# Nanobody Mutants Against a PadR-Type Regulator: Reading an Interface Edit by Edit

Two tryptophans sit side by side on a strand of this target, and one of them offers a broad aromatic surface that a binder can cover. Around them lie charged helix residues and a loop-and-strand patch that mixes acidic, nonpolar and basic groups. The target is the PadR N-terminal domain-containing transcription regulator from Dulcicalothrix desertica; the binder is a nanobody. Every structure and outcome below is computed, not measured, so experiments could disagree.

Target sequence: MYFYHRLMSKKLNKIDMLLLKSLAEKPLYGLKIEEEFNKLYNSDLSINSLYPNLEWLEKNEFISSWWVEEEFQGGKRRRCYELTPKGKQALEK

Starting nanobody: QVQLQESGGGLVQAGGSLRLSCAASGSTLSDYALTWYRQAPGKQREWVATMGSEGGAHYASSVEGRFTLSRDNAKNTVYLQMNSLKPEDTAVYYCNLHKGGDDYWGQGTQVTVSS

Here is the predicted structure of the unmutated complex.
């Protein structure tokens, strides 16, 4: 029951808003989100600590994502994230 | 319940054109990313193009300049215009809607480009 509290909430927290701001200009890969977030807010958070917020944002439709074939060394597939209209509207407040 | 239906595949000669359609029911396409993937025999599924929720189009380098996304909100349909087709474009093309963290897939439509 209580482990669903975050998933049931409709309220954006501080980290959520900062993540939305990090995506404001263009879609970003996960590693780029980490870089942009830490640059903008002078922080040292790892992407692993940000995934719960990204998951919540996506579940609540503030962001959307898709797989992109990785063209860099190693051929890794990356997940690209972007704001939805709902996510953009949340930033206008 | 979200359902996606692809159409427009077929056999075409190299240099020709096809227009694929992905029509949706149970969800409005304009609020979510809609992506085309393709899979050739013996290969992994690869990303082709994404219509972002903002209406921005993003393309794999192998198709950029030849393929064009568009959307008709009244018909709740995304189109993939494929020009200057090459034999290496031969694949089953799938549309995907990523909504609320879940993936919804169409059945796929075969595109075959003969030389």
């Amino acid at each position: 029951m209580y482990f669903y509290h975050r998933l049931m909430s409709k309220k954006l927290n501080k980290i959520d808003m900062l993540l939305l701001k990090s995506l404001a200009e263009k879609p970003l890969y996960g590693l780029k989100i980490e870089e942009e977030f830490n640059k903008l807010y002078n922080s040292d958070l790892s992407i692993n600590s940000l995934y719960p917020n990204l998951e919540w944002l996506e579940k609540n439709e503030f962001i959307s994502s898709w797989w992109v074939e990785e063209e860099f060394q190693g051929g890794k597939r990356r997940r690209c994230y972007e704001l939805t209209p709902k996510g953009k509207q949340a930033l206008e407040k | 319940q979200v359902q996606l239906q692809e159409s427009g595949g077929g056999l075409v000669q190299a240099g020709g054109s096809l227009r694929l359609s992905c029509a949706a029911s149970g969800s409005t396409l304009s609020d979510y990313a809609l992506t085309w993937y393709r899979q050739a025999p013996g290969k992994q599924r690869e990303w082709v193009a994404t219509m972002g929720s903002e209406g921005g189009a993003h393309y794999a380098s192998s198709v950029e300049g030849r393929f064009t996304l568009s959307r008709d909100n009244a018909k709740n349909t995304v189109y993939l215009q494929m020009n200057s087709l090459k034999p290496e474009d031969t694949a089953v093309y799938y549309c995907n809607l990523h909504k609320g963290g879940d993936d919804y897939w169409g059945q796929g439509t075969q595109v075959t480009v003969s030389s």

Residues are numbered sequentially along each chain, not by an antibody scheme. The exposed tryptophan is target Trp66. In the starting design, binder Thr50, Ala33, Trp47 and His58 all lie against it. Each mutant below is built on the running best, which at first is this starting design.

## Thr50 to Ile, Gly100 to Ile

Thr50, in CDR2, hydrogen-bonds to target Trp66 and packs against it. Gly100, in CDR3, only grazes target Glu58, Lys59 and Glu61. How does replacing both with isoleucine look for binding?

Result: Poor; predicted binding deteriorates sharply, and the running best stays. The model finds no placement it trusts, so there are no new contacts to read. Isoleucine has no hydroxyl, so the side-chain bond to Trp66 is probably lost, though Gly100 changes too.

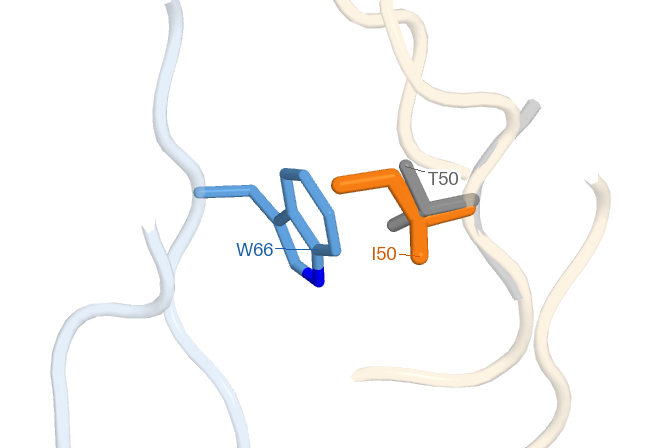
Thr50 to Ile beside target Trp66, laid onto the earlier design's pose, with the old side chain gray, the new one orange and the target blue. Throughout, dashed lines are the polar contacts of just the one model drawn; the text goes by what most predictions agree on, which may be fewer bonds.

## Asp31 to His, Thr50 to Ile, Glu54 to Val, His98 to Gln

Asp31 (CDR1) lightly touches target Thr84 and Pro85. Thr50 holds Trp66 as before. Glu54 (CDR2) forms a salt bridge with target Lys88. His98 (CDR3) hydrogen-bonds to target Glu58, Ser65 and Arg79, and its backbone bonds to Ser64. Is this mutant a stronger or weaker binder than the running best?

Result: Weaker, by a wide predicted margin; nothing is carried forward. Again no reliable pose emerges. Thr50 to Ile once more removes a hydroxyl facing Trp66, which makes it a suspect, but four replacements together cannot be told apart.

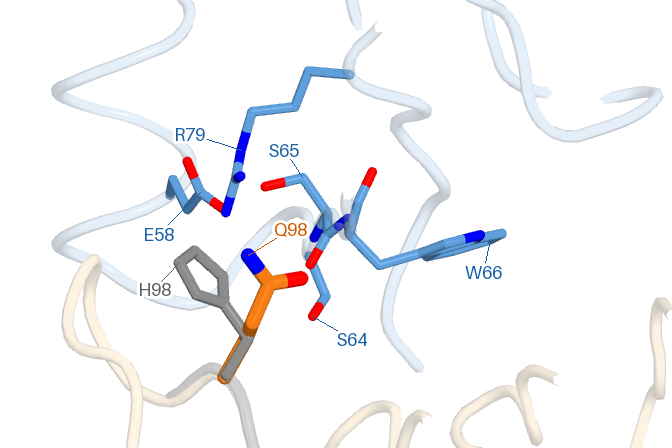
His98 to Gln near target Glu58, Ser64, Ser65, Trp66 and Arg79, laid onto the earlier design's pose.

## Tyr32 to Arg, Gly52 to Pro, Gly100 to Ala, Asp102 to Asn

Tyr32 (CDR1) hydrogen-bonds to target Glu61 and packs on it. Gly52 (CDR2) brushes Glu82, and Gly100 sits lightly near Glu58, Lys59 and Glu61. Asp102 (CDR3) forms a salt bridge with Lys59. True or false: these four replacements would boost the binder's affinity for the target.

Result: False; predicted affinity drops steeply, and the running best is unchanged. The mutant's binding mode is left unresolved. Asparagine carries no charge, so the salt bridge to Lys59 cannot form, which may be part of the cost.

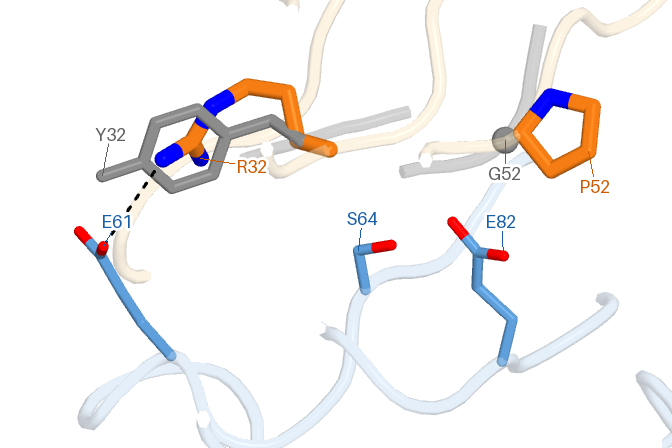
Tyr32 to Arg and Gly52 to Pro, with target Glu61, Ser64 and Glu82.

## Ala33 to Ser, Thr50 to Leu, Glu54 to Tyr, Gly100 to Gln

Ala33 (CDR1) packs on target Trp66, while its backbone hydrogen-bonds to Ser64. Thr50 bonds to Trp66, Glu54 pairs with Lys88, and Gly100 makes only slight contact with the Glu58 to Glu61 stretch. Evaluate the combination: better binder, worse binder, or equivalent?

Result: Worse binder, and by a large predicted amount; the running best stands. No dependable contacts can be listed. Leucine, like isoleucine, lacks the hydroxyl that threonine offers Trp66, a plausible but unisolated contributor.

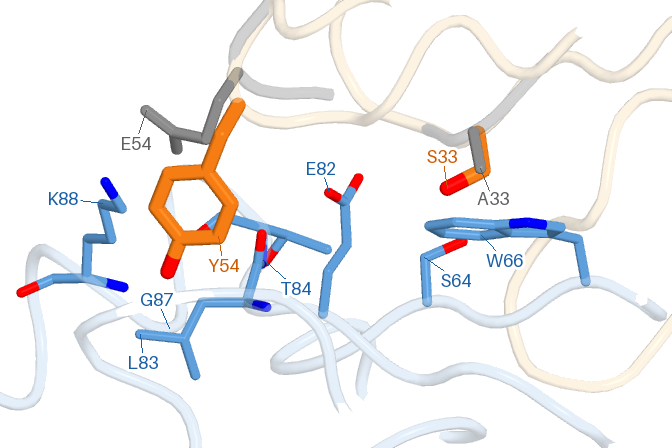
Ala33 to Ser and Glu54 to Tyr, laid onto the earlier design's pose, with target Ser64, Trp66, Glu82, Leu83, Thr84, Gly87 and Lys88.

## Lys99 to Asn

Lys99, in CDR3, has only a faint contact with target Glu61. How does swapping it for asparagine, which is shorter and uncharged, look for binding?

Result: Poor; binding is predicted to deteriorate sharply, and Lys99 stays. The model cannot place this mutant with confidence. The loss belongs to this one replacement, yet so slight a contact does not explain its size. Losing a positive charge near Glu61 may matter.

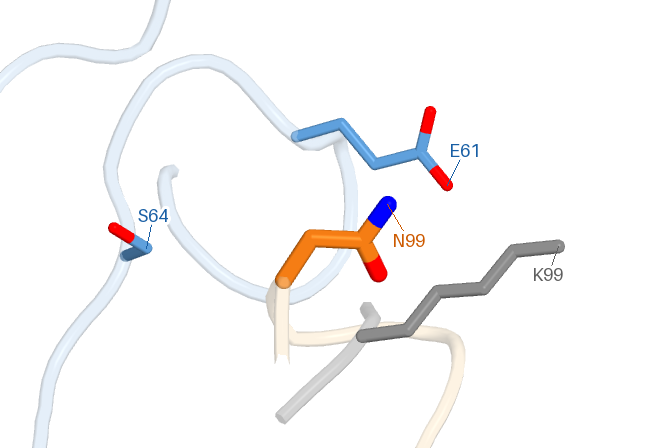
Lys99 to Asn, with target Glu61 and Ser64.

## Gly52 to Ala, Ser53 to Ile, Glu54 to Phe, His98 to Arg

Three neighbours in CDR2 change with one CDR3 residue. Gly52 brushes target Glu82. Ser53 hydrogen-bonds to Glu82 through both side chain and backbone, and its side chain also reaches the backbone of Leu83. Glu54 pairs with Lys88, and His98 bonds to Glu58, Ser65 and Arg79. Is this mutant stronger or weaker than the running best?

Result: Stronger, as predicted, and all four replacements are carried forward. Ala52 packs on Trp66. Ile53 packs on Glu82, Thr84 and Pro85, and Phe54 on Leu83, Thr84, Pro85 and Lys88; both keep a backbone bond to Glu82. Arg98 forms a salt bridge with Glu58, though it sits near the like-charged Arg79. The likely gain is nonpolar surface meeting Leu83 and Pro85, but the four edits are not separated.

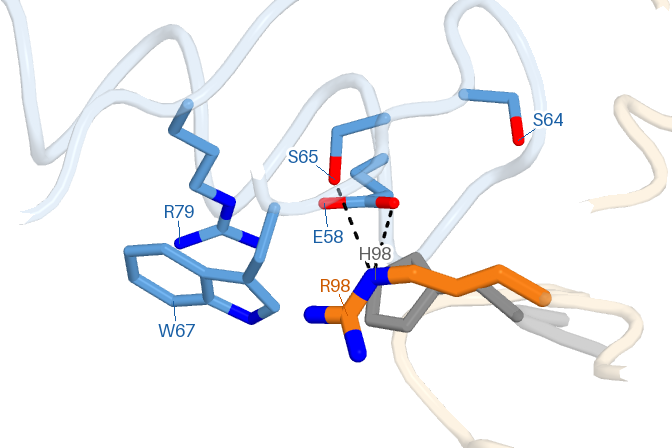
His98 to Arg, with target Glu58, Ser64, Ser65, Trp67 and Arg79.

## Ala52 to Met

Ala52, in CDR2, now packs on target Trp66. True or false: the longer methionine would boost the binder's affinity for the target.

Result: False; predicted affinity falls a long way, and Ala52 is kept. No trustworthy pose is found. Methionine is also nonpolar, so size is the likelier problem: there may be little room beside Trp66.

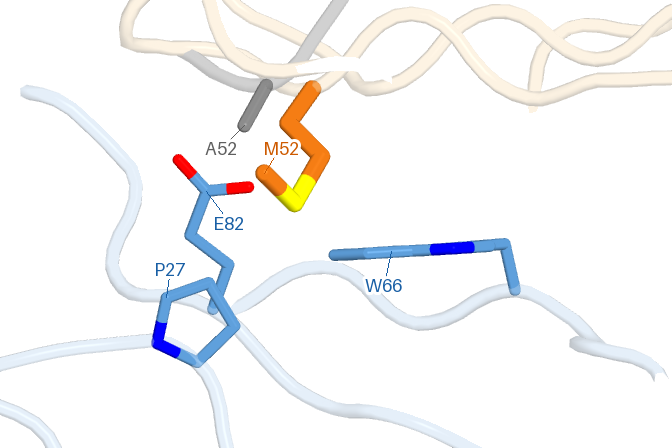
Ala52 to Met, with target Pro27, Trp66 and Glu82.

## Ala52 to Gly, Phe54 to Tyr, Arg98 to Pro, Gly100 to Asn

Ala52 packs on target Trp66, and Phe54 covers Leu83, Thr84, Pro85 and Lys88. Arg98 pairs with Glu58, hydrogen-bonds to Ser65, and bonds to Ser64 through its backbone. Gly100 barely meets the target. Evaluate this mutant: better binder, worse binder, or equivalent?

Result: Worse binder, with a large predicted loss; the running best remains. The interface cannot be modelled reliably. Proline restricts the backbone just where residue 98 uses its backbone to hold Ser64, so it is one suspect among four.

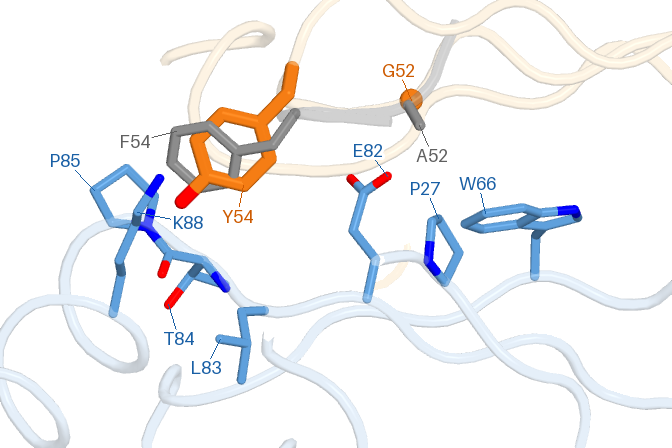
Ala52 to Gly and Phe54 to Tyr, with target Pro27, Trp66, Glu82, Leu83, Thr84, Pro85 and Lys88.

## Gly100 to Trp

Gly100, in CDR3, lies close to target Glu58, Lys59 and Glu61 without engaging them firmly. How does the largest aromatic side chain look for binding here?

Result: Unremarkable, with predicted binding about unchanged; Gly100 stays in the running best. Trp100 hydrogen-bonds to Glu61 and packs on it, and Tyr32 gains packing there too. In exchange, Phe54 loses Leu83, Arg98 loses its backbone bond to Ser64, and Lys99 loses its packing on Glu61. The gains and losses probably offset each other.

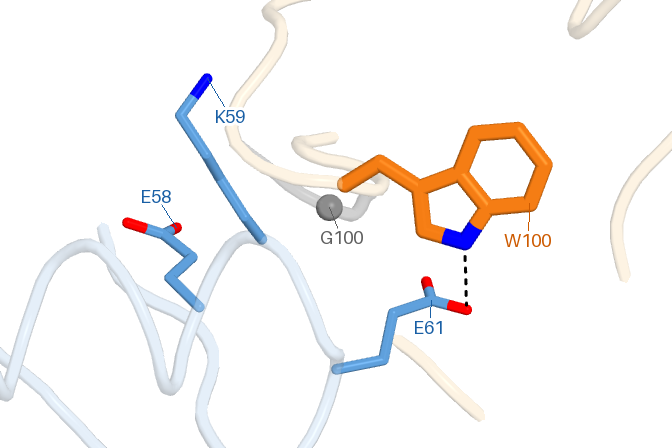
Gly100 to Trp, with target Glu58, Lys59 and Glu61.

## Gly100 to Pro

The same glycine, with the same light contacts, is now replaced by proline. Is the mutant a stronger or weaker binder than the running best?

Result: Weaker, and predicted to be far so; Gly100 is retained. No settled pose appears. Since bulky tryptophan is tolerated here, size alone is a poor explanation. Proline's rigid backbone, in place of flexible glycine, is a likelier one.

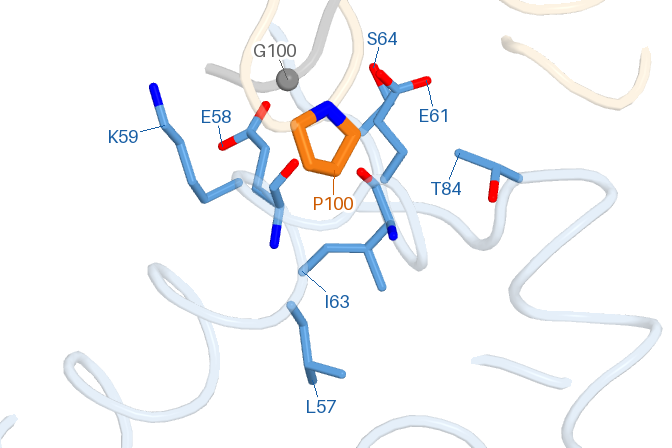
Gly100 to Pro, laid onto the earlier design's pose, with target Leu57, Glu58, Lys59, Glu61, Ile63, Ser64 and Thr84.

## Thr50 to Phe, Arg98 to Tyr

Thr50 hydrogen-bonds to target Trp66 and packs on it. Arg98 holds Glu58 by a salt bridge and Ser65 by a hydrogen bond. True or false: two aromatic replacements would boost the binder's affinity for the target.

Result: False; predicted affinity goes down severely, and neither is kept. The model commits to no binding mode. Phenylalanine cannot supply threonine's hydroxyl to Trp66, a likely cost, though the effect of Tyr98 is not isolated.

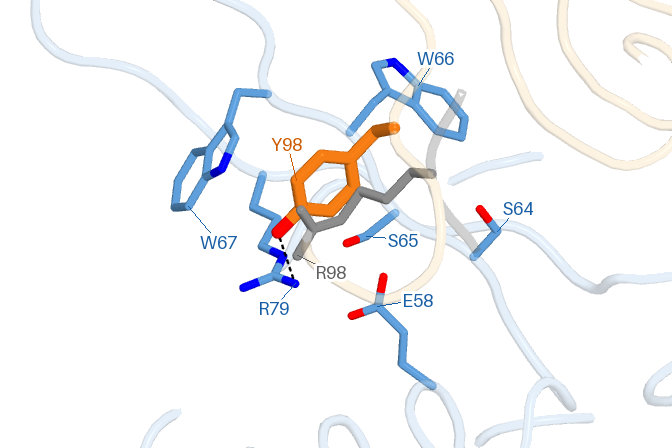
Arg98 to Tyr, with target Glu58, Ser64, Ser65, Trp66, Trp67 and Arg79.

## Arg98 to Asp

Arg98, in CDR3, forms a salt bridge with target Glu58 and sits near Arg79. Evaluate aspartate, which reverses the charge: better binder, worse binder, or equivalent?

Result: Worse binder, by a large predicted margin; Arg98 stays. No confident contacts remain to describe. Aspartate and Glu58 are both negative, so repulsion probably replaces attraction.

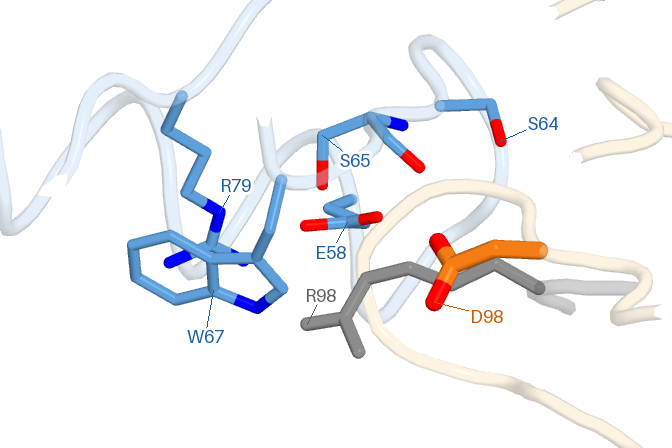
Arg98 to Asp, laid onto the earlier design's pose, with target Glu58, Ser64, Ser65, Trp67 and Arg79.

## Thr35 to Ile, Thr50 to Ile, Ala52 to Arg, Phe54 to His

Thr35 (CDR1) lightly touches target Trp66, which Thr50 and Ala52 contact more fully. Phe54 lies over Leu83, Thr84, Pro85 and Lys88. How does this four-part mutant look for binding?

Result: Poor; binding is predicted to deteriorate greatly, and nothing is carried forward. The pose is again unresolved. Arginine is far larger than alanine, and crowding near Trp66 may contribute, as it may for methionine at the same position.

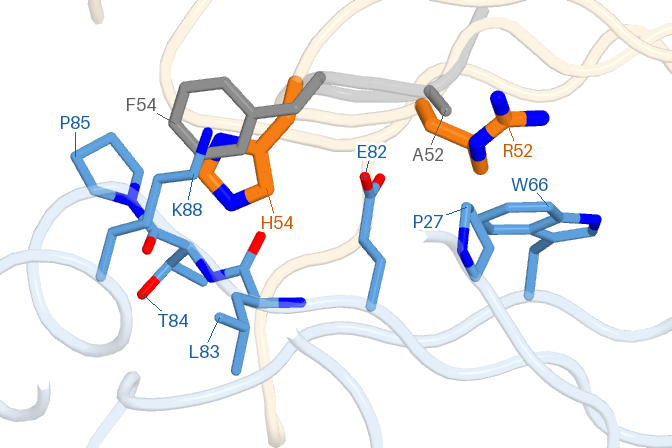
Ala52 to Arg and Phe54 to His, laid onto the earlier design's pose, with target Pro27, Trp66, Glu82, Leu83, Thr84, Pro85 and Lys88.

## Ala33 to Pro

Ala33, in CDR1, packs on target Trp66; its earlier backbone bond to Ser64 is already absent from the running best. Is the proline mutant a stronger or weaker binder?

Result: Stronger, by prediction, and Pro33 joins the running best. It packs on both Ser64 and Trp66, and Tyr32 regains packing on Glu61. Proline's larger nonpolar surface probably suits the tryptophan better than alanine's single methyl.

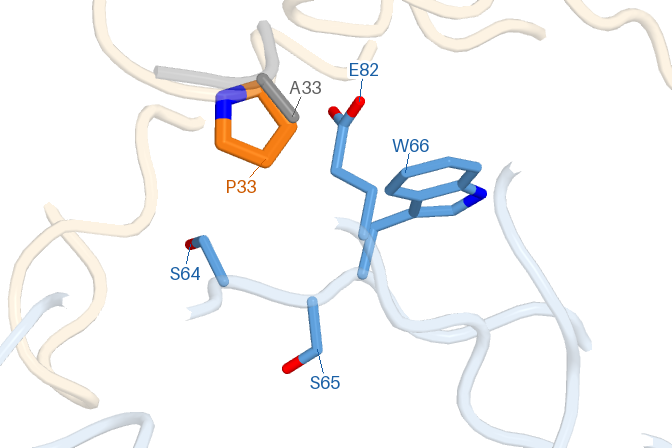
Ala33 to Pro, with target Ser64, Ser65, Trp66 and Glu82.

## Tyr32 to Asp, Ile53 to Val, Arg98 to Ser, Gly100 to Glu

Tyr32 hydrogen-bonds to target Glu61 and packs on it. Ile53 packs on Glu82 and Thr84, Arg98 pairs with Glu58, and Gly100 sits near both Glu58 and Glu61. True or false: this set would boost the binder's affinity for the target.

Result: False; predicted affinity goes down by a large amount, and the running best holds. No pose earns confidence. Two new acidic side chains near Glu58 and Glu61 probably bring repulsion, though the replacements are untested singly.

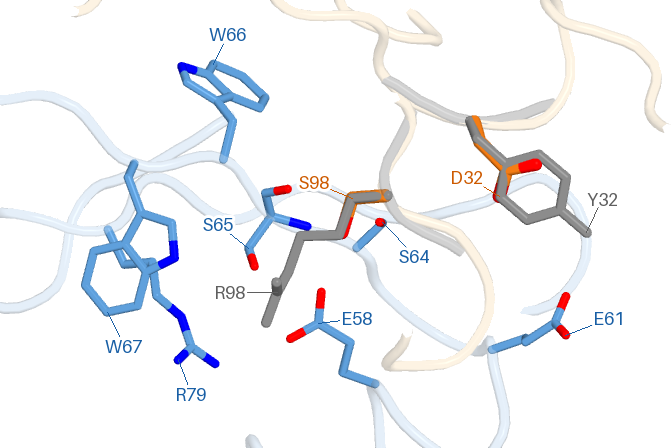
Tyr32 to Asp and Arg98 to Ser, laid onto the earlier design's pose, with target Glu58, Glu61, Ser64, Ser65, Trp66, Trp67 and Arg79.

## Tyr32 to Ser, Ala52 to Val, Arg98 to Ser, Gly100 to Leu

Tyr32 holds target Glu61, Ala52 packs on Trp66, Arg98 pairs with Glu58, and Gly100 has only light contacts. Evaluate the set: better binder, worse binder, or equivalent?

Result: Worse binder, again with a large predicted drop; all four are discarded. The modelled interface is not dependable. Serine is much smaller than tyrosine and has no ring to pack on Glu61, one possible cause among several.

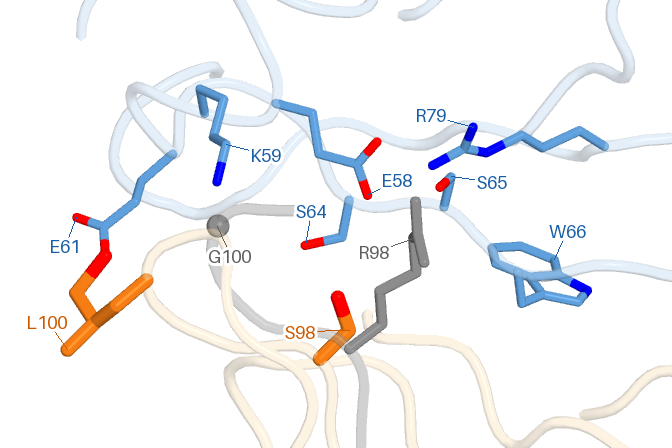
Arg98 to Ser and Gly100 to Leu, with target Glu58, Lys59, Glu61, Ser64, Ser65, Trp66 and Arg79.

## Gly55 to Asp, Arg98 to Val

Gly55, in CDR2, barely reaches target Pro27 and Glu82. Arg98 has its salt bridge with Glu58 and bonds to Ser64 and Ser65, but lies near Arg79. How does this pair look for binding?

Result: Promising: binding is predicted to improve, and both replacements are carried forward. Asp55 packs on Pro27. Val98 packs on Glu58 and keeps the backbone bond to Ser64. Thr35 gains packing on Trp66 and Ile53 on Pro85, while Ala52 and His58 lose theirs on Trp66. Removing the like charge near Arg79 may help repay the lost salt bridge, but the two edits are not separated.

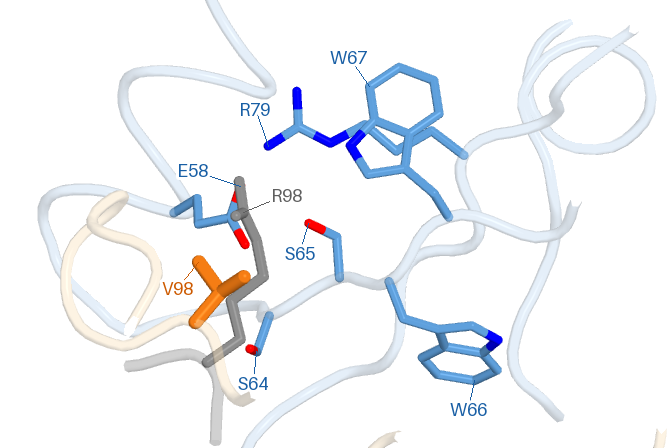
Arg98 to Val, with target Glu58, Ser64, Ser65, Trp66, Trp67 and Arg79.

## The final design

The last mutant is the overall best, predicted to bind far better than the starting design, with moderate confidence in its interface. It carries Pro33, Ala52, Ile53, Phe54, Asp55 and Val98.

Final nanobody: QVQLQESGGGLVQAGGSLRLSCAASGSTLSDYPLTWYRQAPGKQREWVATMAIFDGAHYASSVEGRFTLSRDNAKNTVYLQMNSLKPEDTAVYYCNLVKGGDDYWGQGTQVTVSS

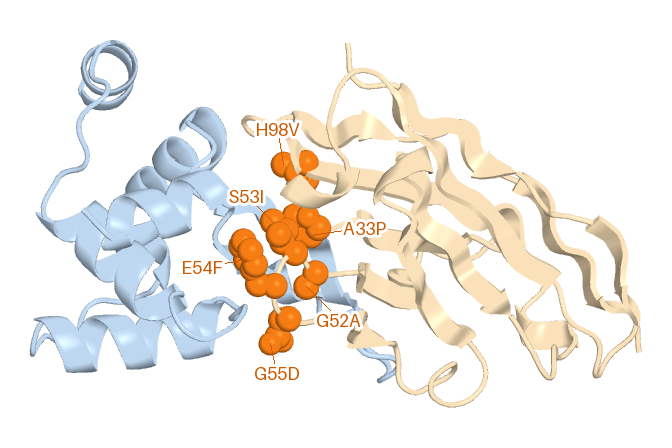
The whole final complex, with the target pale blue, the binder pale orange, and the side chains that differ from the start as orange spheres.

## What this target wants from a binder

The predictions favor a binder centred on target Trp66. Thr50 bonds to it and packs on it; isoleucine, leucine and phenylalanine all appear there only in failing groups, so keeping a small side chain with a hydroxyl is sensible but unproven. Pro33 adds nonpolar contact and is supported by a trial of its own. Position 52 favors something small: methionine fails alone, and arginine and valine fail in company.

Against Leu83, Thr84 and Pro85, the predictions favor nonpolar Ile53 and aromatic Phe54, which arrived together and share any credit. Near Glu61, Tyr32 is worth keeping, since every mutant that loses it does poorly, always alongside other changes. Lys99 also deserves protection: its loss alone is costly, for reasons the contacts leave open.

Position 98, facing Glu58, accepts arginine or valine within improving groups, but aspartate alone is costly, so a negative charge is best avoided there. At position 100, glycine is the safe choice: tryptophan merely matches it, and proline is strongly disfavored.